# Side-chain replacements in an antibody against a TlpA family reductase

The target is a TlpA family protein disulfide reductase from Nevskiaceae: MPKLLSAALLALACALPAQAATIGDMAPEAAGVVLSGPEGIKLSQLKGRVVIVDFWASWCGPCIQAMPELDAMRADLHKKGYGDKFEVLGVSIDRNVEDARRFAKARPVTYPLVVDQLGFAPRFYEVWRLPATYLVAQDGRISMVYHGYGAGFTEDLKQRVIALMNKK

The starting binder is an antibody Fv: VH: EVQLVESGGGLVQPGGSLRLSCAASGYTFSRYYMNWVRQAPGKGLEWVGWIDAGSGSTTYAADFKRRFTFSLDTSKSTAYLQMNSLRAEDTAVYYCAKAGTDEKSGAFAFDVWGQGTLVTVSS VL: DIQMTQSPSSLSASVGDRVTITCSASQDIDEFLNWYQQKPGKAPKVLIYFADKLLSGVPSRFSGSGSGTDFTLTISSLQPEDFATYYCQQNVKFPFTFGQGTKVEIK

Co-folded model of the target and the binder:
């Protein structure tokens, strides 16, 4: 006989964390159905690295421009020997996993992609539009937040990633 | 409940200037892109550009970026279109239109439009 | 720039008719295609986004299809309030561009 205690605890837990993710806060967990990358990958497993958490969706036109730029920046930093110090985690907010899978197949990137079909990460991060990009330091704290996509985004983000990697 | 109201249209001479306003209400202004779209009499729709109401970042269609400037007054939830060096071919109804942000509001389609304001450029 | 070409430029139809409007993009735009309806003297109104997704409150007689470069708007049974001009729009690459419009008139 399944207990409803788990449902009550989930409702209570959802009521407790009401804080938006801002600079200096511990980044909320980011996880989901893995479309590409290591099985079971999630943000907490990447602690110790600088991580870009990038929220996207299959219906996000600006993400078509932003994601290849993130991928190129990652490839450049990995080529320069930063591969074990830096990662990008793409988190889809698609409600239908197959929509996200179709997008990712048509427009592949080399960094890990997951789908948060239940909407936990975007709620705790308070994502209100896409793309939404969170720079997470090695200790798991948010160092910078980008809402939307604009000129100079990749250059600013790259400099911040490099600055974080040069710290301990 | 979301409303956009354009104003500031009128008659202006070639070479003149005009500032259009788009007053927004019923939503968090700083969270959305505001688009400007024009329609010449009897013609189709032409995208002028957009402004990110949060960051102020702008993108213009190439034909407009030297003569038109977007700006904001966030305290009044208002977007502006400054038009300079106006030409007869700029005669049009000018609309502001809010882009959506999710599947409920049509993703990035223009989900709410103002009624438009007419700009006539004539000697 | 991505050019959007609609066909036909105008059509005449009767209430109850099935109406089909096509839109072709000069480059691959995936499913990033929207359809707007505009009645005389009024602002446009979005009907369909992402090629085939209907906005809330839009009648189910409207449907969209297509991917890549070729797209279709269908009105399964034309109603009196559907006589309007219809525009397609791509919103994936700057500048965002509209088709030239298709005027649907009463026969």

Binder residues carry H: for the heavy chain or L: for the light, and target residues have no prefix. Numbering is sequential along each chain. All structures and binding effects here are computed and would need experiments to confirm them.

The site includes a loop bearing W59 and C60, the adjoining helix with I64 and Q65, and nearby loops presenting R107, W128 and R129. Each mutant is compared with the parent sequence, meaning the best design so far.

## L:V92T

Compare L:V92T with the parent sequence: which is predicted to bind more tightly?

Result: The parent, by far. In CDR-L3, L:V92 rests against I64 and hydrogen-bonds to Q65 through its backbone. With threonine, no reliable binding pose emerges. The shapes are similar, so the trouble may be a hydroxyl beside nonpolar I64.

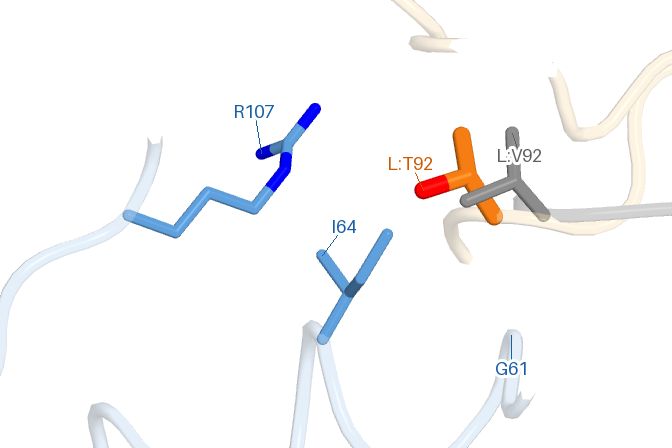
L:V92T near G61, I64 and R107, with the old side chain gray, the new one orange and target residues blue. Throughout, dashed lines are the polar contacts of just the one model drawn; the text goes by what most predictions agree on, which may be fewer bonds.

## H:E103V

Would H:E103V bind less well than the parent?

Result: Yes, it is predicted to be much weaker. The CDR-H3 glutamate lies against W59 and hydrogen-bonds to it, while the mutant cannot be placed with confidence. Short, branched valine may lack the reach to cover the tryptophan ring.

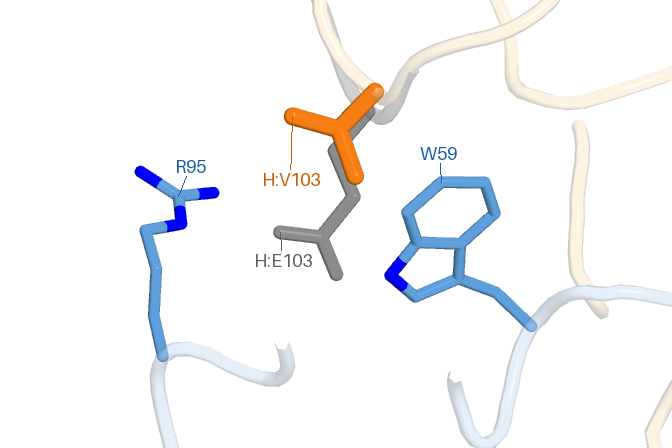
H:E103V with target residues W59 and R95.

## L:F94L

Does L:F94L improve binding, or is it a liability?

Result: It is a severe predicted liability. L:F94 only grazes Q65, yet leucine leaves the complex without a dependable pose. So faint a contact does not explain this, though the ring might support CDR-L3.

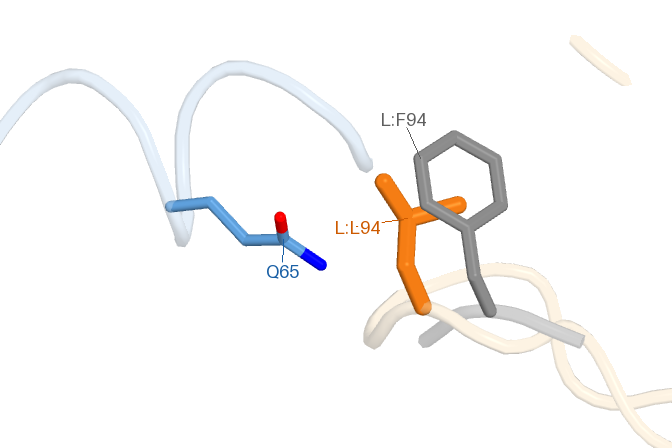
L:F94L beside target Q65.

## L:D30L + L:K93D

Rank L:D30L + L:K93D against the parent: which binds more strongly?

Result: The mutant is predicted to be stronger, and both replacements carry forward. In CDR-L1, position 30 trades a salt bridge with R107 for packing against F103 and R107. In CDR-L3, a lysine that brushed Q65 becomes an aspartate that hydrogen-bonds to it.

Around them, the L:D28 backbone gains a hydrogen bond to R107, L:E31 forms a salt bridge with R102, and L:F32 reaches F103, while H:F108 loses L130. This mutant alone cannot divide the credit.

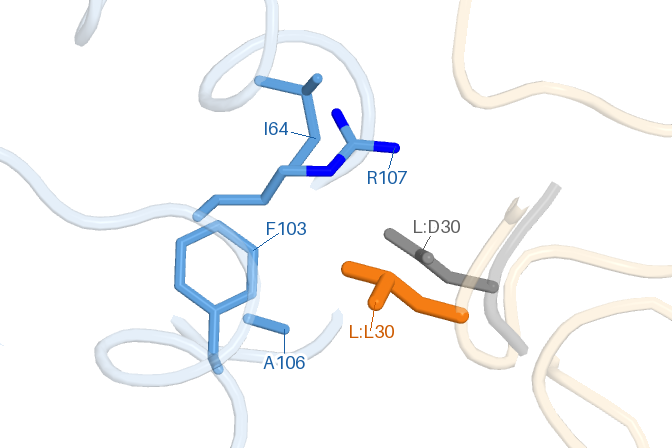
L:D30L with target residues I64, F103, A106 and R107.

## H:G54L

Compare H:G54L with the parent: which is expected to hold the target more tightly?

Result: The mutant, which becomes the new parent. Glycine makes no lasting target contact from this CDR-H2 position, whereas leucine nestles against W128, R129 and H147. H:S57 also gains contact with G150. Leucine probably helps by covering aromatic surface and the arginine's hydrocarbon stem.

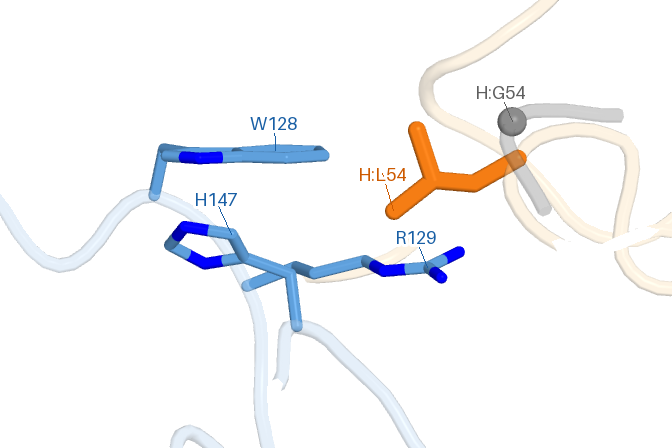
H:G54L with target residues W128, R129 and H147.

## H:E103K

Would H:E103K bind less well than the parent?

Result: No, it is predicted to bind about as well, and the parent stays. Glutamate now simply packs against W59, and lysine does likewise, although H:S57 loses G150. Since reversing the charge is tolerated and valine was not, a long, flexible side chain seems to be what matters.

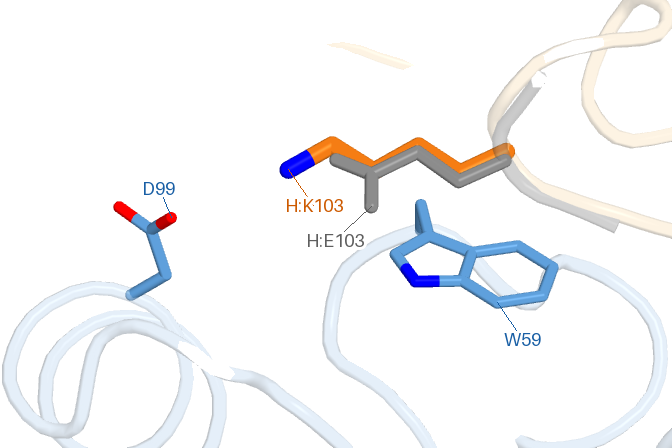
H:E103K with target residues W59 and D99.

## H:L54G + L:V92L

Does H:L54G + L:V92L help binding or hurt it?

Result: It hurts predicted binding. Restoring glycine reduces the packing on W128, R129 and H147 to a glancing touch of R129, and H:S57 loses a hydrogen bond to the A151 backbone. L:L92 keeps valine's contacts with I64 and Q65. The heavy-chain reversal is the likelier cause, though L:V92L is not tested alone.

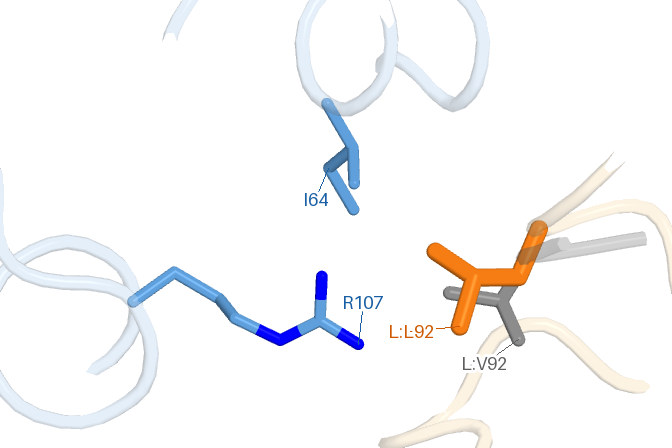
L:V92L with target residues I64 and R107.

## H:E103K + L:L30D

Rank H:E103K + L:L30D against the parent: which comes out ahead?

Result: The parent has the stronger predicted binding. H:K103 still lies against W59, while L:D30 recovers its salt bridge with R107 in place of leucine's packing on A106 and R107. H:S57 again loses G150. Because H:E103K alone was neutral, the aspartate is implicated: nonpolar contact seems worth more here than an ion pair, which must compete with water.

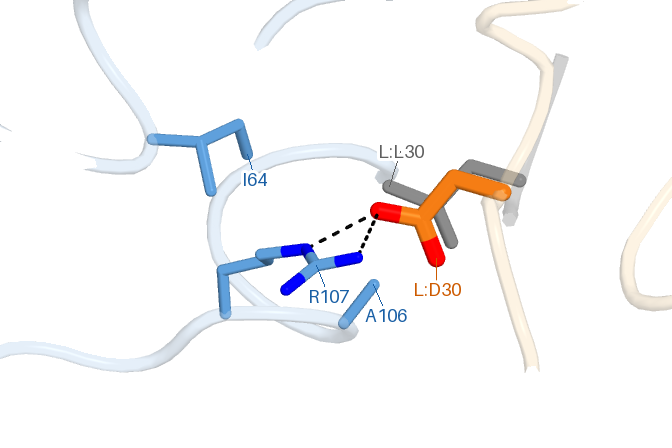
L:L30D with target residues I64, A106 and R107.

## L:L30F

Compare L:L30F with the parent: which binds more tightly?

Result: The parent, according to the prediction. Phenylalanine touches A106 and R107 just as leucine does, and H:S57 loses G150, a loss H:E103K tolerated. The contacts offer no clear explanation, but a rigid ring may fit this spot less comfortably.

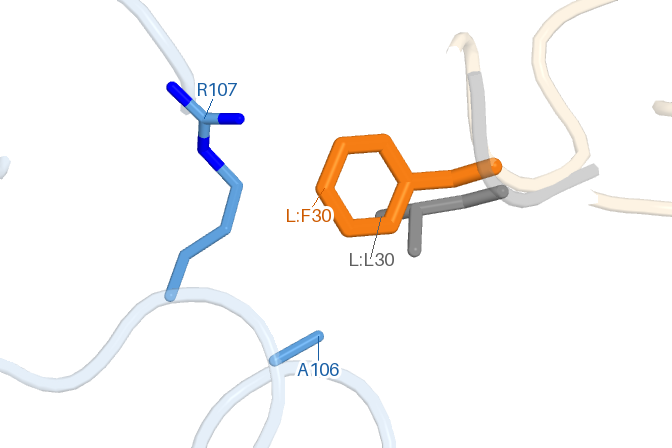
L:L30F with target residues A106 and R107.

## H:D102P

Would H:D102P bind less well than the parent?

Result: Yes, far less well in the prediction. The aspartate only skims W59, but the proline mutant has no convincing pose. Proline restricts the backbone and removes an amide hydrogen, which could distort CDR-H3 between H:T101 and H:E103, both of which touch the target.

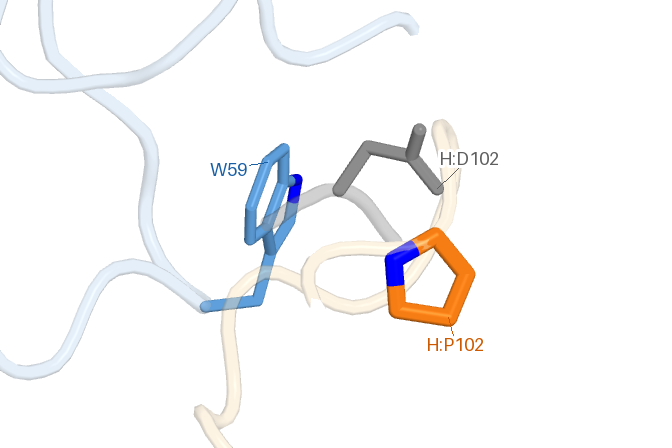
H:D102P laid onto the parent's pose, with target W59.

## H:Y32H + L:F32Y

Is H:Y32H + L:F32Y an improvement or a liability?

Result: It is a large predicted liability. In CDR-H1, histidine grazes R129 as tyrosine did. In CDR-L1, the new tyrosine keeps W59, C60, G61 and I64 and hydrogen-bonds to the S58 backbone, but gives up F103. Meanwhile H:L54 loses R129 and H:S57 loses G150. The added hydroxyl may shift a closely fitted ring, though neither replacement can be blamed individually.

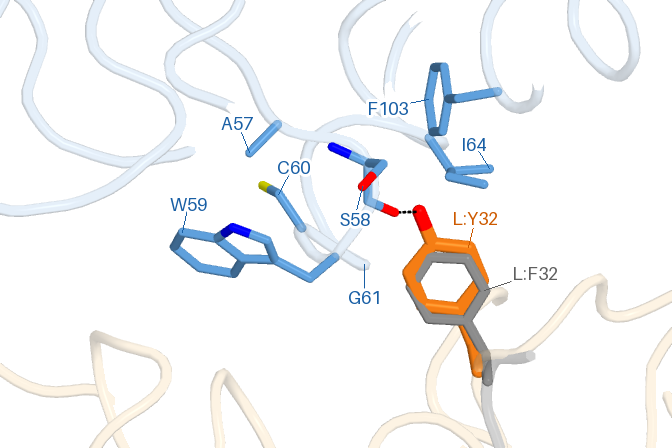
L:F32Y with target residues A57, S58, W59, C60, G61, I64 and F103.

## L:F96Y

Rank L:F96Y against the parent: which binds more strongly?

Result: The mutant appears stronger in the model and becomes the parent. Neither ring makes a steady target contact from this CDR-L3 position, so contacts do not account for the gain. The hydroxyl might help organize the antibody's own loops.

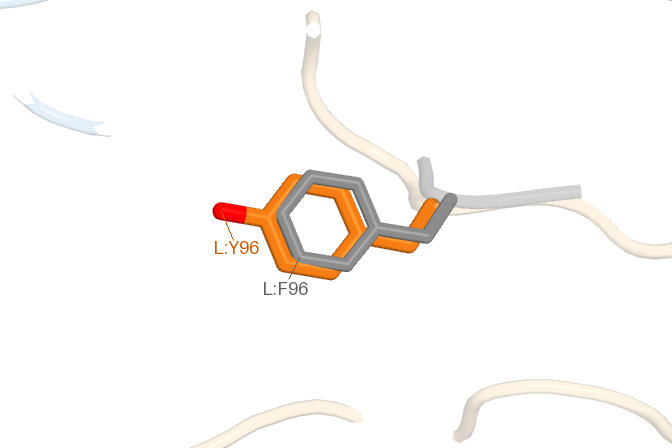
L:F96Y, with no target residue close enough to draw.

## H:G100S

Compare H:G100S with the parent: which has the tighter predicted binding?

Result: The mutant, and the serine is kept. Neither residue holds a lasting contact with the target, but H:K104 no longer sits near the similarly charged R95. Serine is less flexible than glycine and may settle CDR-H3 into a shape that avoids this repulsion.

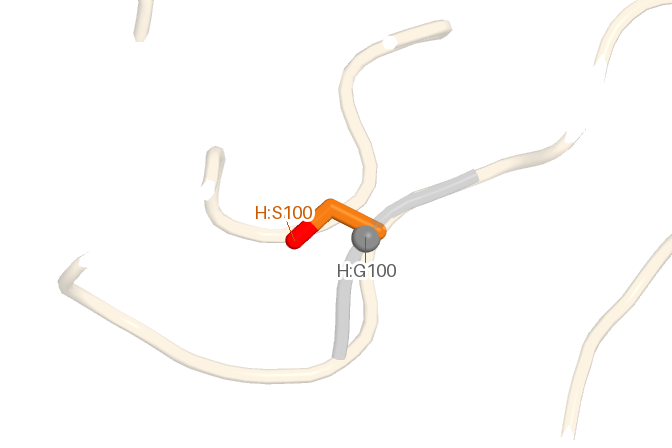
H:G100S, with no target residue near enough to show.

## H:R31T

Would H:R31T bind less well than the parent?

Result: Yes, it is expected to be weaker. Both residues pack against W128 from CDR-H1 and hydrogen-bond to R129 through their backbone. The contacts leave the difference unexplained, though arginine could cover more of the tryptophan and add a cation–π attraction.

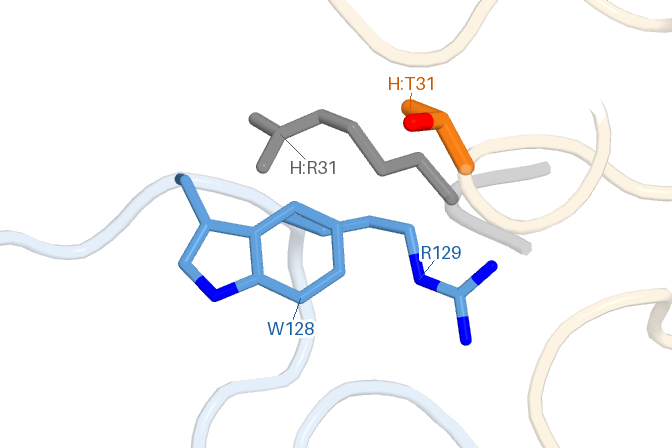
H:R31T with target residues W128 and R129.

## L:L30F in the updated parent

With L:Y96 and H:S100 present, does L:L30F improve binding, or is it a liability?

Result: It is a predicted liability. Leucine rests on A106 here, whereas phenylalanine leans on R107. H:A107 loses W59, L:F50 loses S58, and the L:V92 backbone loses its hydrogen bond to Q65. The larger ring may nudge the whole antibody out of position.

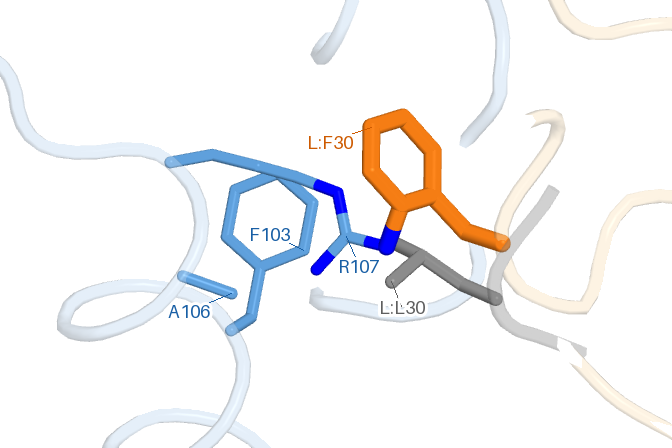
L:L30F with target residues F103, A106 and R107.

## The best design

The best design combines H:G54L + H:G100S + L:D30L + L:K93D + L:F96Y. Its interface is modelled with confidence, and it is predicted to bind far better than the start.

Its sequence is: VH: EVQLVESGGGLVQPGGSLRLSCAASGYTFSRYYMNWVRQAPGKGLEWVGWIDALSGSTTYAADFKRRFTFSLDTSKSTAYLQMNSLRAEDTAVYYCAKASTDEKSGAFAFDVWGQGTLVTVSS VL: DIQMTQSPSSLSASVGDRVTITCSASQDILEFLNWYQQKPGKAPKVLIYFADKLLSGVPSRFSGSGSGTDFTLTISSLQPEDFATYYCQQNVDFPYTFGQGTKVEIK

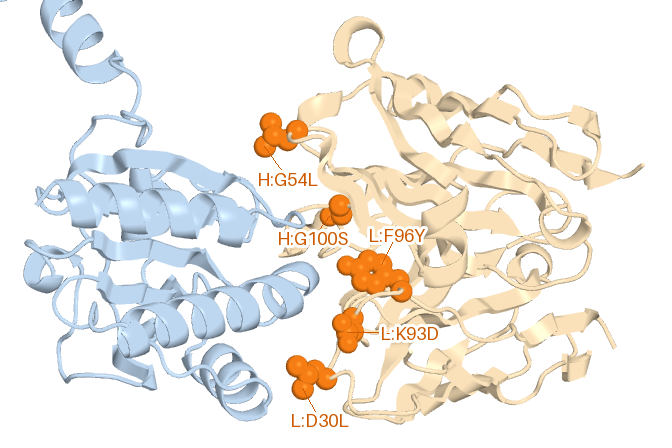
The final complex, with the target pale blue, the binder pale orange and side chains that differ from the start as orange spheres.

## What this target wants

The predictions favor broad nonpolar coverage from W59 to I64, supplied by aromatic H:F108, L:F32 and L:F50, small H:A107 and aliphatic L:V92. At H:103, a long side chain of either charge serves against W59. Around W128 and R129, they favor leucine at H:54 and arginine at H:31, alongside the H:Y33 ring and the H:D52 salt bridge.

Near A106 and R107, leucine at L:30 fares better than aspartate or phenylalanine. Acidic L:E31 and L:D93 provide polar partners for R102 and Q65. Tyrosine at L:96 and serine at H:100 are favored too, apparently for indirect reasons.

The changes to avoid, as modelled, are threonine at L:92, leucine at L:94, valine at H:103, proline at H:102, threonine at H:31 and the pair H:Y32H + L:F32Y. An added hydrogen bond or salt bridge does not guarantee better predicted binding, especially when packing is lost with it.